# Editing a nanobody against a winged helix-turn-helix protein

Target, a winged helix-turn-helix domain-containing protein from Gammaproteobacteria: MYSKMINKSMCVSFDLQTGIVEYKVSNGNLMCSRLGKKDKDVLNFLIRNVGRLISKEEILENVWSNRIVCDNTVAVSLSNIRKFLKKADEDCSCLTNVSGSGYIFNPAKSGFRLEKEKHVDDIYV

Starting nanobody, numbered sequentially: QVQLVESGGGLVQAGGSLRLSCAASRYTLSRVPSAWFRRAPGKEREFVAAIFSFSGLTYYADSVKGRFTISRDHAKNTVSLQMNSLRPEDTAVYYCAILAFSDDYDDDEPKIYWGQGTRVTVSA

Predicted complex (target, then binder):
């Protein structure tokens, strides 16, 4: 399981466990924000499926399991996530909308690296 | 109540060095981003340096890049600012700050907590 998504050059860091995003704003000040619970869950689902085309329905099923939601729920969540991804890359190249088919997430295209959760001593693999 | 206490300020000649330290009570500094700010006489408080919580990324104001280094000691629960090649323009009261959410998960708005400040005077 990944715990962090980091762009060092643009100073943007996602804590994938808490949903906290730390970032530098244009005047050099440090800022932080918190992703909504569902937005964090969507981001983590995309991270588990890096490079794979993911349909809207797959996102709904994995994050909103058996719930009645608005038609644009996934699009709204992805828009919220893009807001922070754009702190590192204005074009948001890492999250591609494939019209009529779904979404592809490639964090490296926007300079992000993923880091795994460090294991306790009693877990080696 | 979070308390941040700065130390290490003083009088130094231009070209000299000082190390500022900030200790926190009742809060773990490694879980939140930390920063140093300064206020020169007659001016507004300005950003100096920051260190991110989980990533450990650092960044600096242009005026101090290459001369100042922010660091954190997890065992001592302190954040420090190493100031080298000091100039008279660095004369200011230096403040430690953290950017933290409340203890409750429900609070979405972070707060800035400030120390009392430590005075640094750099003589020509």
């Amino acid at each position: 399981m990944y715990s962090k998504m980091i762009n060092k050059s643009m100073c943007v860091s996602f804590d994938l466990q808490t949903g906290i995003v730390e970032y530098k704003v244009s005047n050099g000040n440090l800022m932080c924000s918190r992703l909504g619970k569902k937005d964090k869950d969507v981001l983590n689902f995309l991270i588990r499926n890096v490079g794979r085309l993911i349909s809207k329905e797959e996102i709904l099923e994995n994050v909103w399991s058996n719930r009645i939601v608005c038609d644009n729920t996934v699009a709204v969540s992805l828009s919220n996530i893009r807001k922070f991804l754009k702190k590192a890359d204005e074009d948001c190249s890492c999250l591609t909308n494939v019209s009529g088919s779904g979404y592809i997430f490639n964090p490296a295209k926007s300079g992000f690296r993923l880091e795994k959760e460090k294991h306790v001593d009693d877990i080696y693999v | 109540q979070v308390q941040l206490v700065e130390s290490g300020g003083g009088l130094v000649q231009a070209g000299g060095s000082l190390r500022l330290s900030c200790a926190a009570s009742r809060y773990t500094l490694s879980r939140v981003p930390s920063a140093w700010f300064r206020r020169a006489p007659g001016k507004e408080r300005e950003f100096v340096a920051a260190i991110f919580s989980f990533s450990g990324l650092t960044y600096y104001a242009d005026s101090v890049k290459g001369r100042f280094t922010i660091s954190r000691d997890h065992a001592k629960n302190t954040v420090s600012l190493q100031m080298n090649s000091l100039r008279p323009e660095d004369t200011a009261v230096y403040y430690c700050a953290i950017l933290a959410f409340s203890d409750d998960y429900d609070d979405d708005e972070p707060k800035i907590y400030w120390g009392q400040g430590t005075r640094v005077t750099v003589s020509a």

All structures and binding outcomes here were predicted by computation, and none was measured in an assay.

## Round 1: F52I and D108G

F52I in CDR2 and D108G in CDR3 gave a large predicted loss. Binder Phe52 had lain against target Cys11, Ser13, Glu22, Tyr23 and Leu30, while Asp108 only grazed target Arg34. The variant could not be placed reliably. Losing the broad ring was a plausible cause, though glycine may also have loosened CDR3.

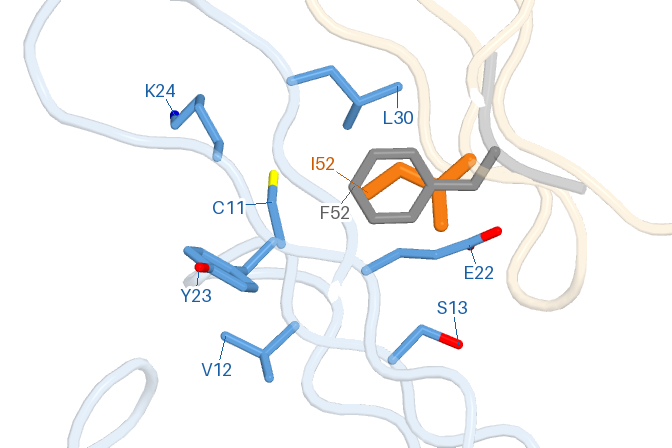
F52I near target Cys11, Glu22 and Leu30, with the old side chain gray, the new one orange and target residues blue. In every panel, a dashed line is a polar contact in that particular model; only those that persist from model to model count as bonds in the text.

## Round 2: L99W and Y105W

With L99W and Y105W in CDR3, predicted binding was essentially unchanged. Trp99 kept leucine's contacts with target Leu30 and Cys32 but lost Met31. Trp105 rested on target Arg34, which tyrosine had only brushed. The extra bulk seemed tolerated, but the starting design remained the current lead.

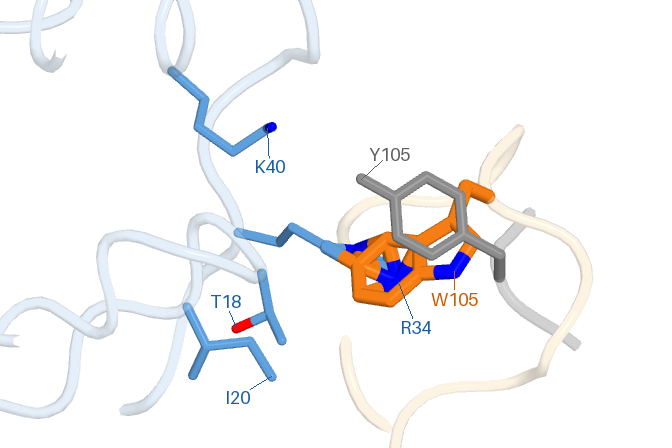
Y105W beside target Thr18, Ile20, Arg34 and Lys40.

## Round 3: F52A and F54Y

Computed binding went down sharply with the CDR2 edits F52A and F54Y. Alanine removed the ring at binder position 52, and tyrosine added a hydroxyl where Phe54 had met target Lys4 and Asp15. No dependable pose emerged, and the two effects could not be separated.

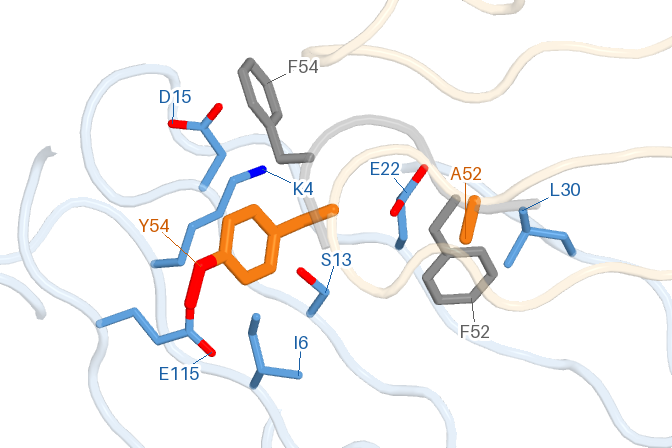
F54Y and F52A among target Lys4, Asp15, Glu22 and Leu30.

## Round 4: L57I and D107R

Predicted affinity was higher with L57I in CDR2 and D107R in CDR3. Leu57 had touched target Ile6 and Lys8, whereas Ile57 touched Lys8 and Cys11, perhaps a better fit for its branching. Arg107 lost aspartate's backbone hydrogen bond to target Arg34. Elsewhere, binder Phe47 reached target Gly28 and binder Phe54 reached target Glu22. Neither edit was tested alone, and both entered the current lead.

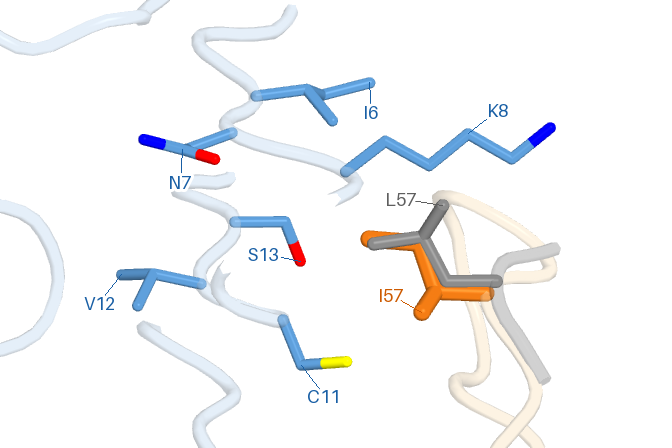
L57I beside target Ile6, Lys8 and Cys11.

## Round 5: P33Y and I57H

P33Y in CDR1 with I57H in CDR2 was computed to be strongly unfavorable. Pro33 had sat against target Glu22 and Leu30, where tyrosine may have been too large, and histidine made the side chain facing target Lys8 and Cys11 more polar. Without a trustworthy pose, both explanations stayed tentative.

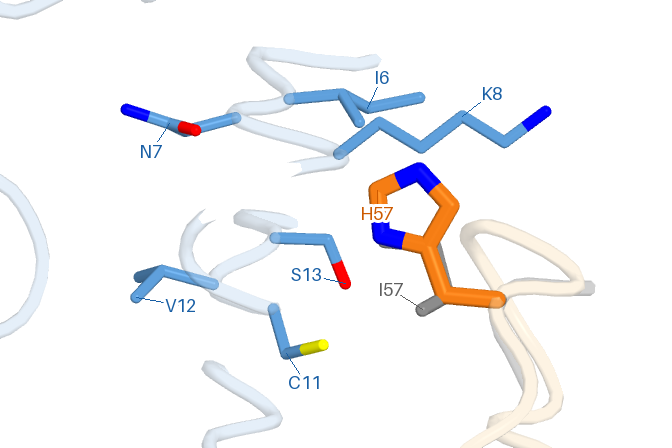
I57H laid onto the earlier pose, near target Ile6, Lys8 and Cys11.

## Round 6: S53F and P110N

S53F in CDR2 and P110N in CDR3 greatly reduced predicted binding. Ser53 had hydrogen-bonded to target Glu22 through both backbone and side chain, and Pro110 had leaned on target Cys32. Phenylalanine has no hydroxyl to offer a carboxylate, which may partly explain why no convincing complex was found.

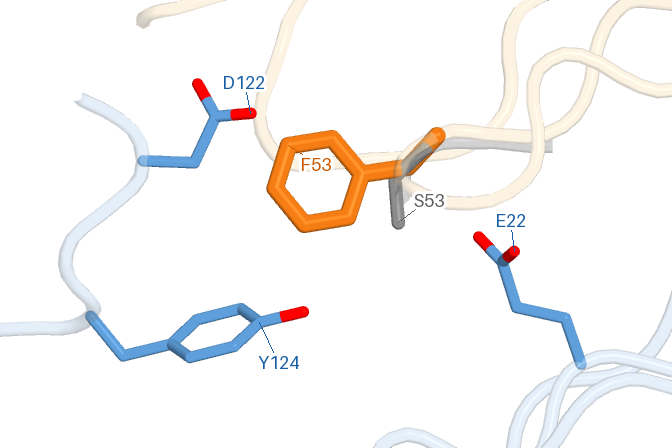
S53F with target Glu22, Asp122 and Tyr124.

## Round 7: L99K and F101L

For L99K and F101L in CDR3, predicted affinity was much lower. Lys99 gained a hydrogen bond to the backbone of target Leu30 but lost Cys32. Leu101 kept target Ile20, Cys32 and Ser33 but, unlike phenylalanine, missed Arg34. The new bond apparently could not offset thinner packing and a charge on a nonpolar patch.

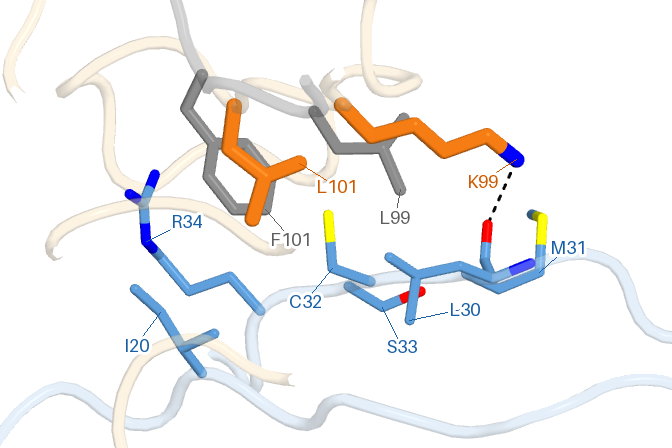
F101L and L99K along target Ile20 and Leu30 through Arg34.

## Round 8: F52A and F54E

A large predicted loss followed F52A and F54E. In the current lead, Phe54 covered target Ser13, Phe14, Asp15, Ile20 and Glu22, so glutamate risked repulsion from the acidic residues. The binding geometry was unresolved, however, and F52A, shared with round 3, might alone have been enough.

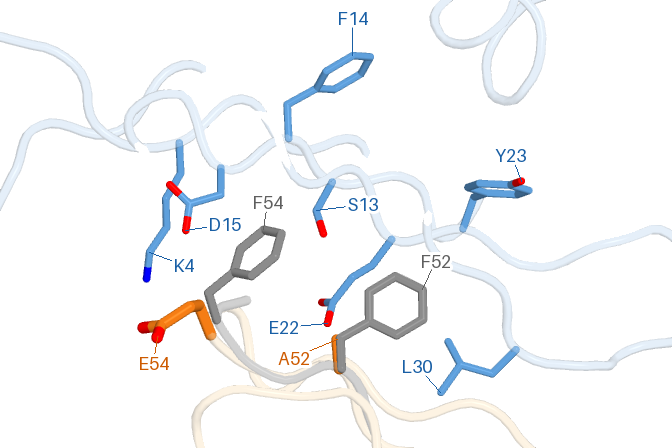
F54E and F52A laid onto the earlier pose, near target Ser13, Asp15 and Glu22.

## Round 9: F52H and D108S

F52H and D108S improved predicted binding. His52 kept a flat ring against target Cys11, Glu22 and Tyr23, gave up Leu30 and hydrogen-bonded to the Tyr23 backbone. Ser108 made a backbone-to-backbone hydrogen bond with target Arg34, where aspartate had made no lasting contact. The pose shifted, moving binder Pro33 onto target Met31 and Cys32, and binder Phe47 onto target Val25. Both edits were carried forward.

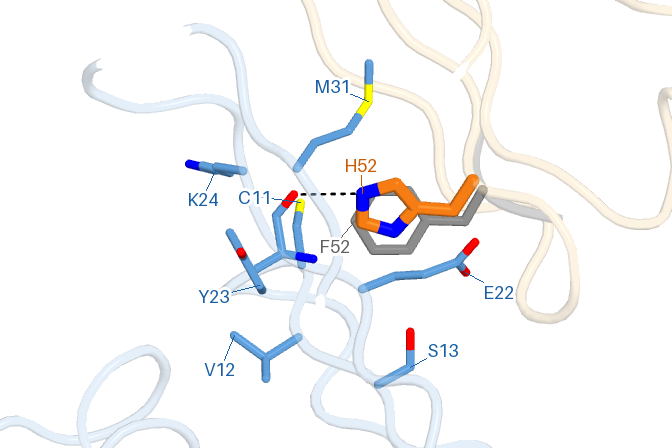
F52H among target Cys11, Glu22, Tyr23 and Met31.

## Round 10: H52F and K111F

Computed binding went down with the reversion H52F and the CDR3 edit K111F. Phe52 regained target Leu30 but lost the bond to Tyr23, and binder Pro33 and Phe47 returned to their earlier partners. Binder position 111 made no steady contact in either form, suggesting that histidine's polar ring was what mattered.

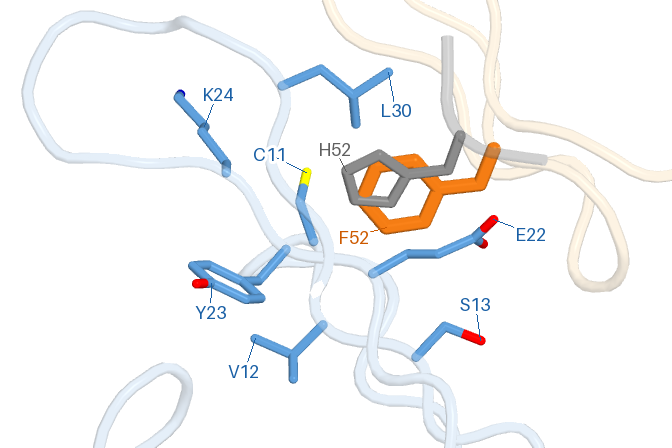
H52F among target Cys11, Glu22, Tyr23 and Leu30.

## Round 11: P33W and L99Y

The pair P33W and L99Y was computed to be highly unfavorable. Both original residues had contacted target Met31 and Cys32, and the variant found no reliable placement. Binder position 99 had accepted tryptophan in round 2, albeit before the pose shifted, so crowding at position 33 seemed the likelier cause.

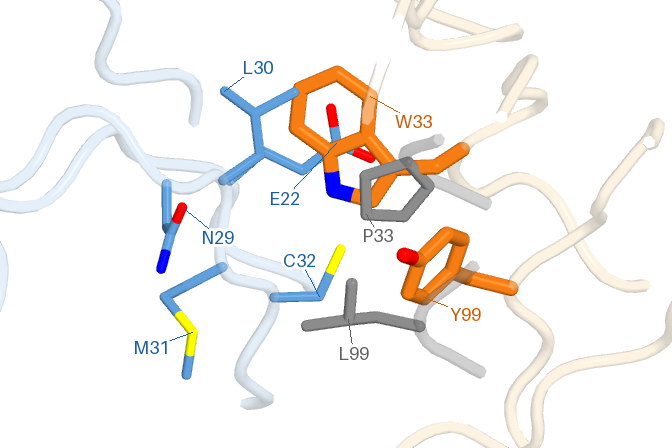
P33W and L99Y near target Glu22, Leu30, Met31 and Cys32.

## Round 12: V32A and S102Q

V32A in CDR1 and S102Q in CDR3 brought a predicted gain. Binder position 32 had no persistent target contact before or after, and Gln102 lost serine's backbone hydrogen bond to target Arg34. Neighboring binder Pro33 picked up target Glu22, but the contacts did not clearly explain the result. Both edits joined the current lead.

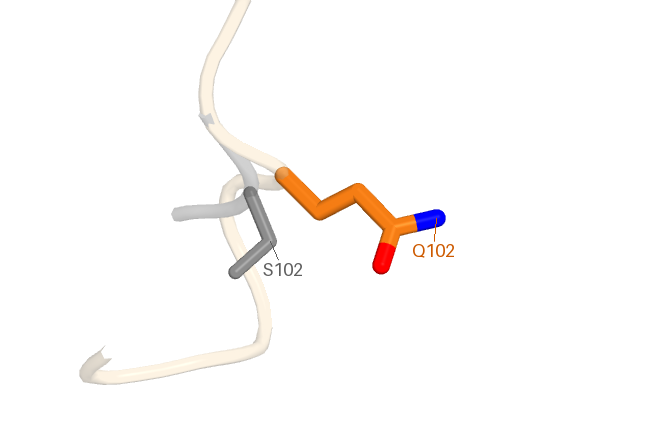
S102Q, with no target residue close enough to be drawn.

## Round 13: S53Y and Y59E

With S53Y and Y59E in CDR2, predicted affinity was far lower. Tyr53 hydrogen-bonded to target Asp15 but lost serine's side-chain bond to Glu22. Glu59 formed a salt bridge with target Lys24, giving up tyrosine's bonds to the target backbone at Tyr23 and Val25. The pose shifted and contacts with target Asn29 and Met31 were lost, so the new polar pairs appeared a poor exchange.

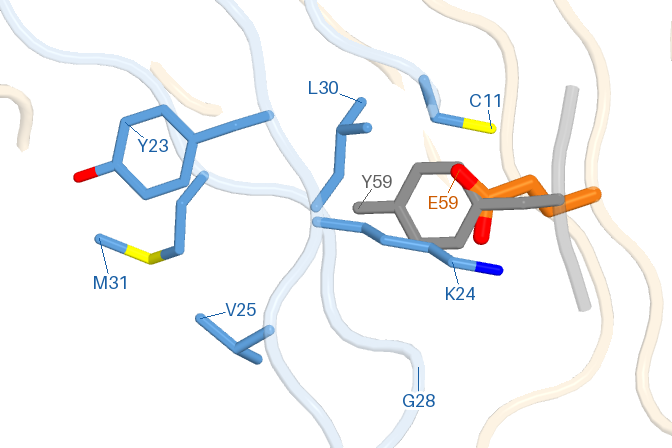
Y59E beside target Tyr23, Lys24 and Val25.

## Round 14: F101E and E109V

Predicted binding was severely reduced by F101E and E109V in CDR3. Phe101 had spanned target Ile20, Cys32, Ser33 and Arg34, and Glu109 had touched target Leu30. No credible pose remained. A carboxylate probably suited the ring's partly nonpolar site poorly, even with arginine nearby.

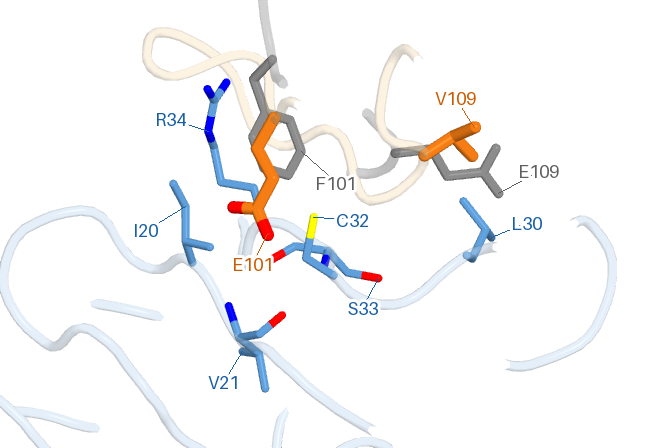
F101E and E109V laid onto the earlier pose, near target Ile20, Leu30, Cys32 and Arg34.

## Round 15: Y59M and E109M

Y59M and E109M sent computed binding steeply down. Met59 lay against target Cys11, Lys24 and Leu30 but lacked tyrosine's hydrogen bonds, while Met109 left target Leu30 and only skimmed Met31. As in round 13, binder Pro33 and Ala35 lost target Met31, and framework Phe37 lost target Asn29, hinting that Tyr59 helped hold the pose.

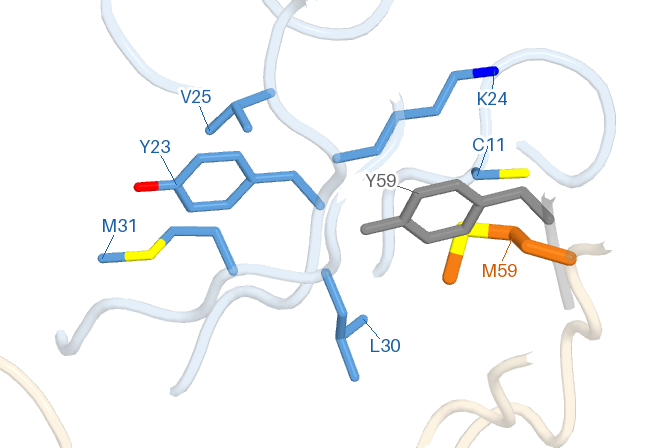
Y59M among target Cys11, Tyr23, Lys24, Val25 and Leu30.

## The resulting design

The best design came from round 12 and carried V32A, F52H, L57I, S102Q, D107R and D108S. Its predicted affinity was much higher than the starting nanobody's, with moderate confidence in the modelled interface.

Final sequence: QVQLVESGGGLVQAGGSLRLSCAASRYTLSRAPSAWFRRAPGKEREFVAAIHSFSGITYYADSVKGRFTISRDHAKNTVSLQMNSLRPEDTAVYYCAILAFQDDYDRSEPKIYWGQGTRVTVSA

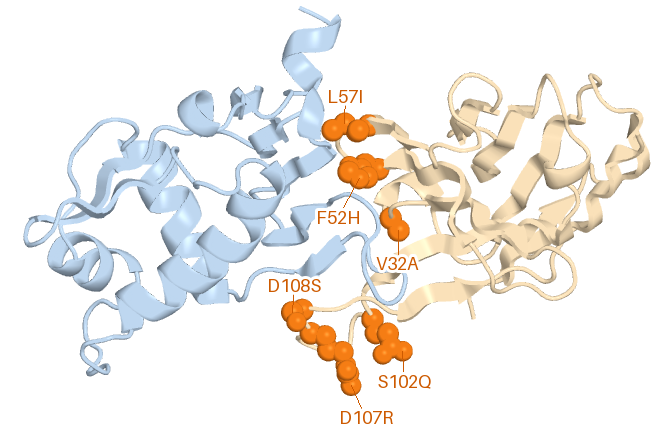
The final complex, with the target pale blue, the binder pale orange and side chains that differ from the start as orange spheres.

## What this target wants from a binder

Because edits came in pairs, preferences at single positions remained inferences. In CDR2, the predictions favored a ring at position 52, preferably histidine bonding to the backbone of target Tyr23, and a small hydroxyl at 53 for target Glu22. They also favored keeping Phe54 across target Ser13 to Asp15, a branched nonpolar residue at 57, and Tyr59 bonding to the target backbone.

In CDR3, they favored a hydrophobic residue at 99 against target Leu30 to Cys32, and phenylalanine at 101 reaching from target Ile20 to Arg34. In CDR1, compact Pro33 was preferred. Designs were predicted to fare worse with bulky aromatics at binder positions 33 or 53, charges at 54, 59, 99 or 101, or the ring removed from 52, 59 or 101.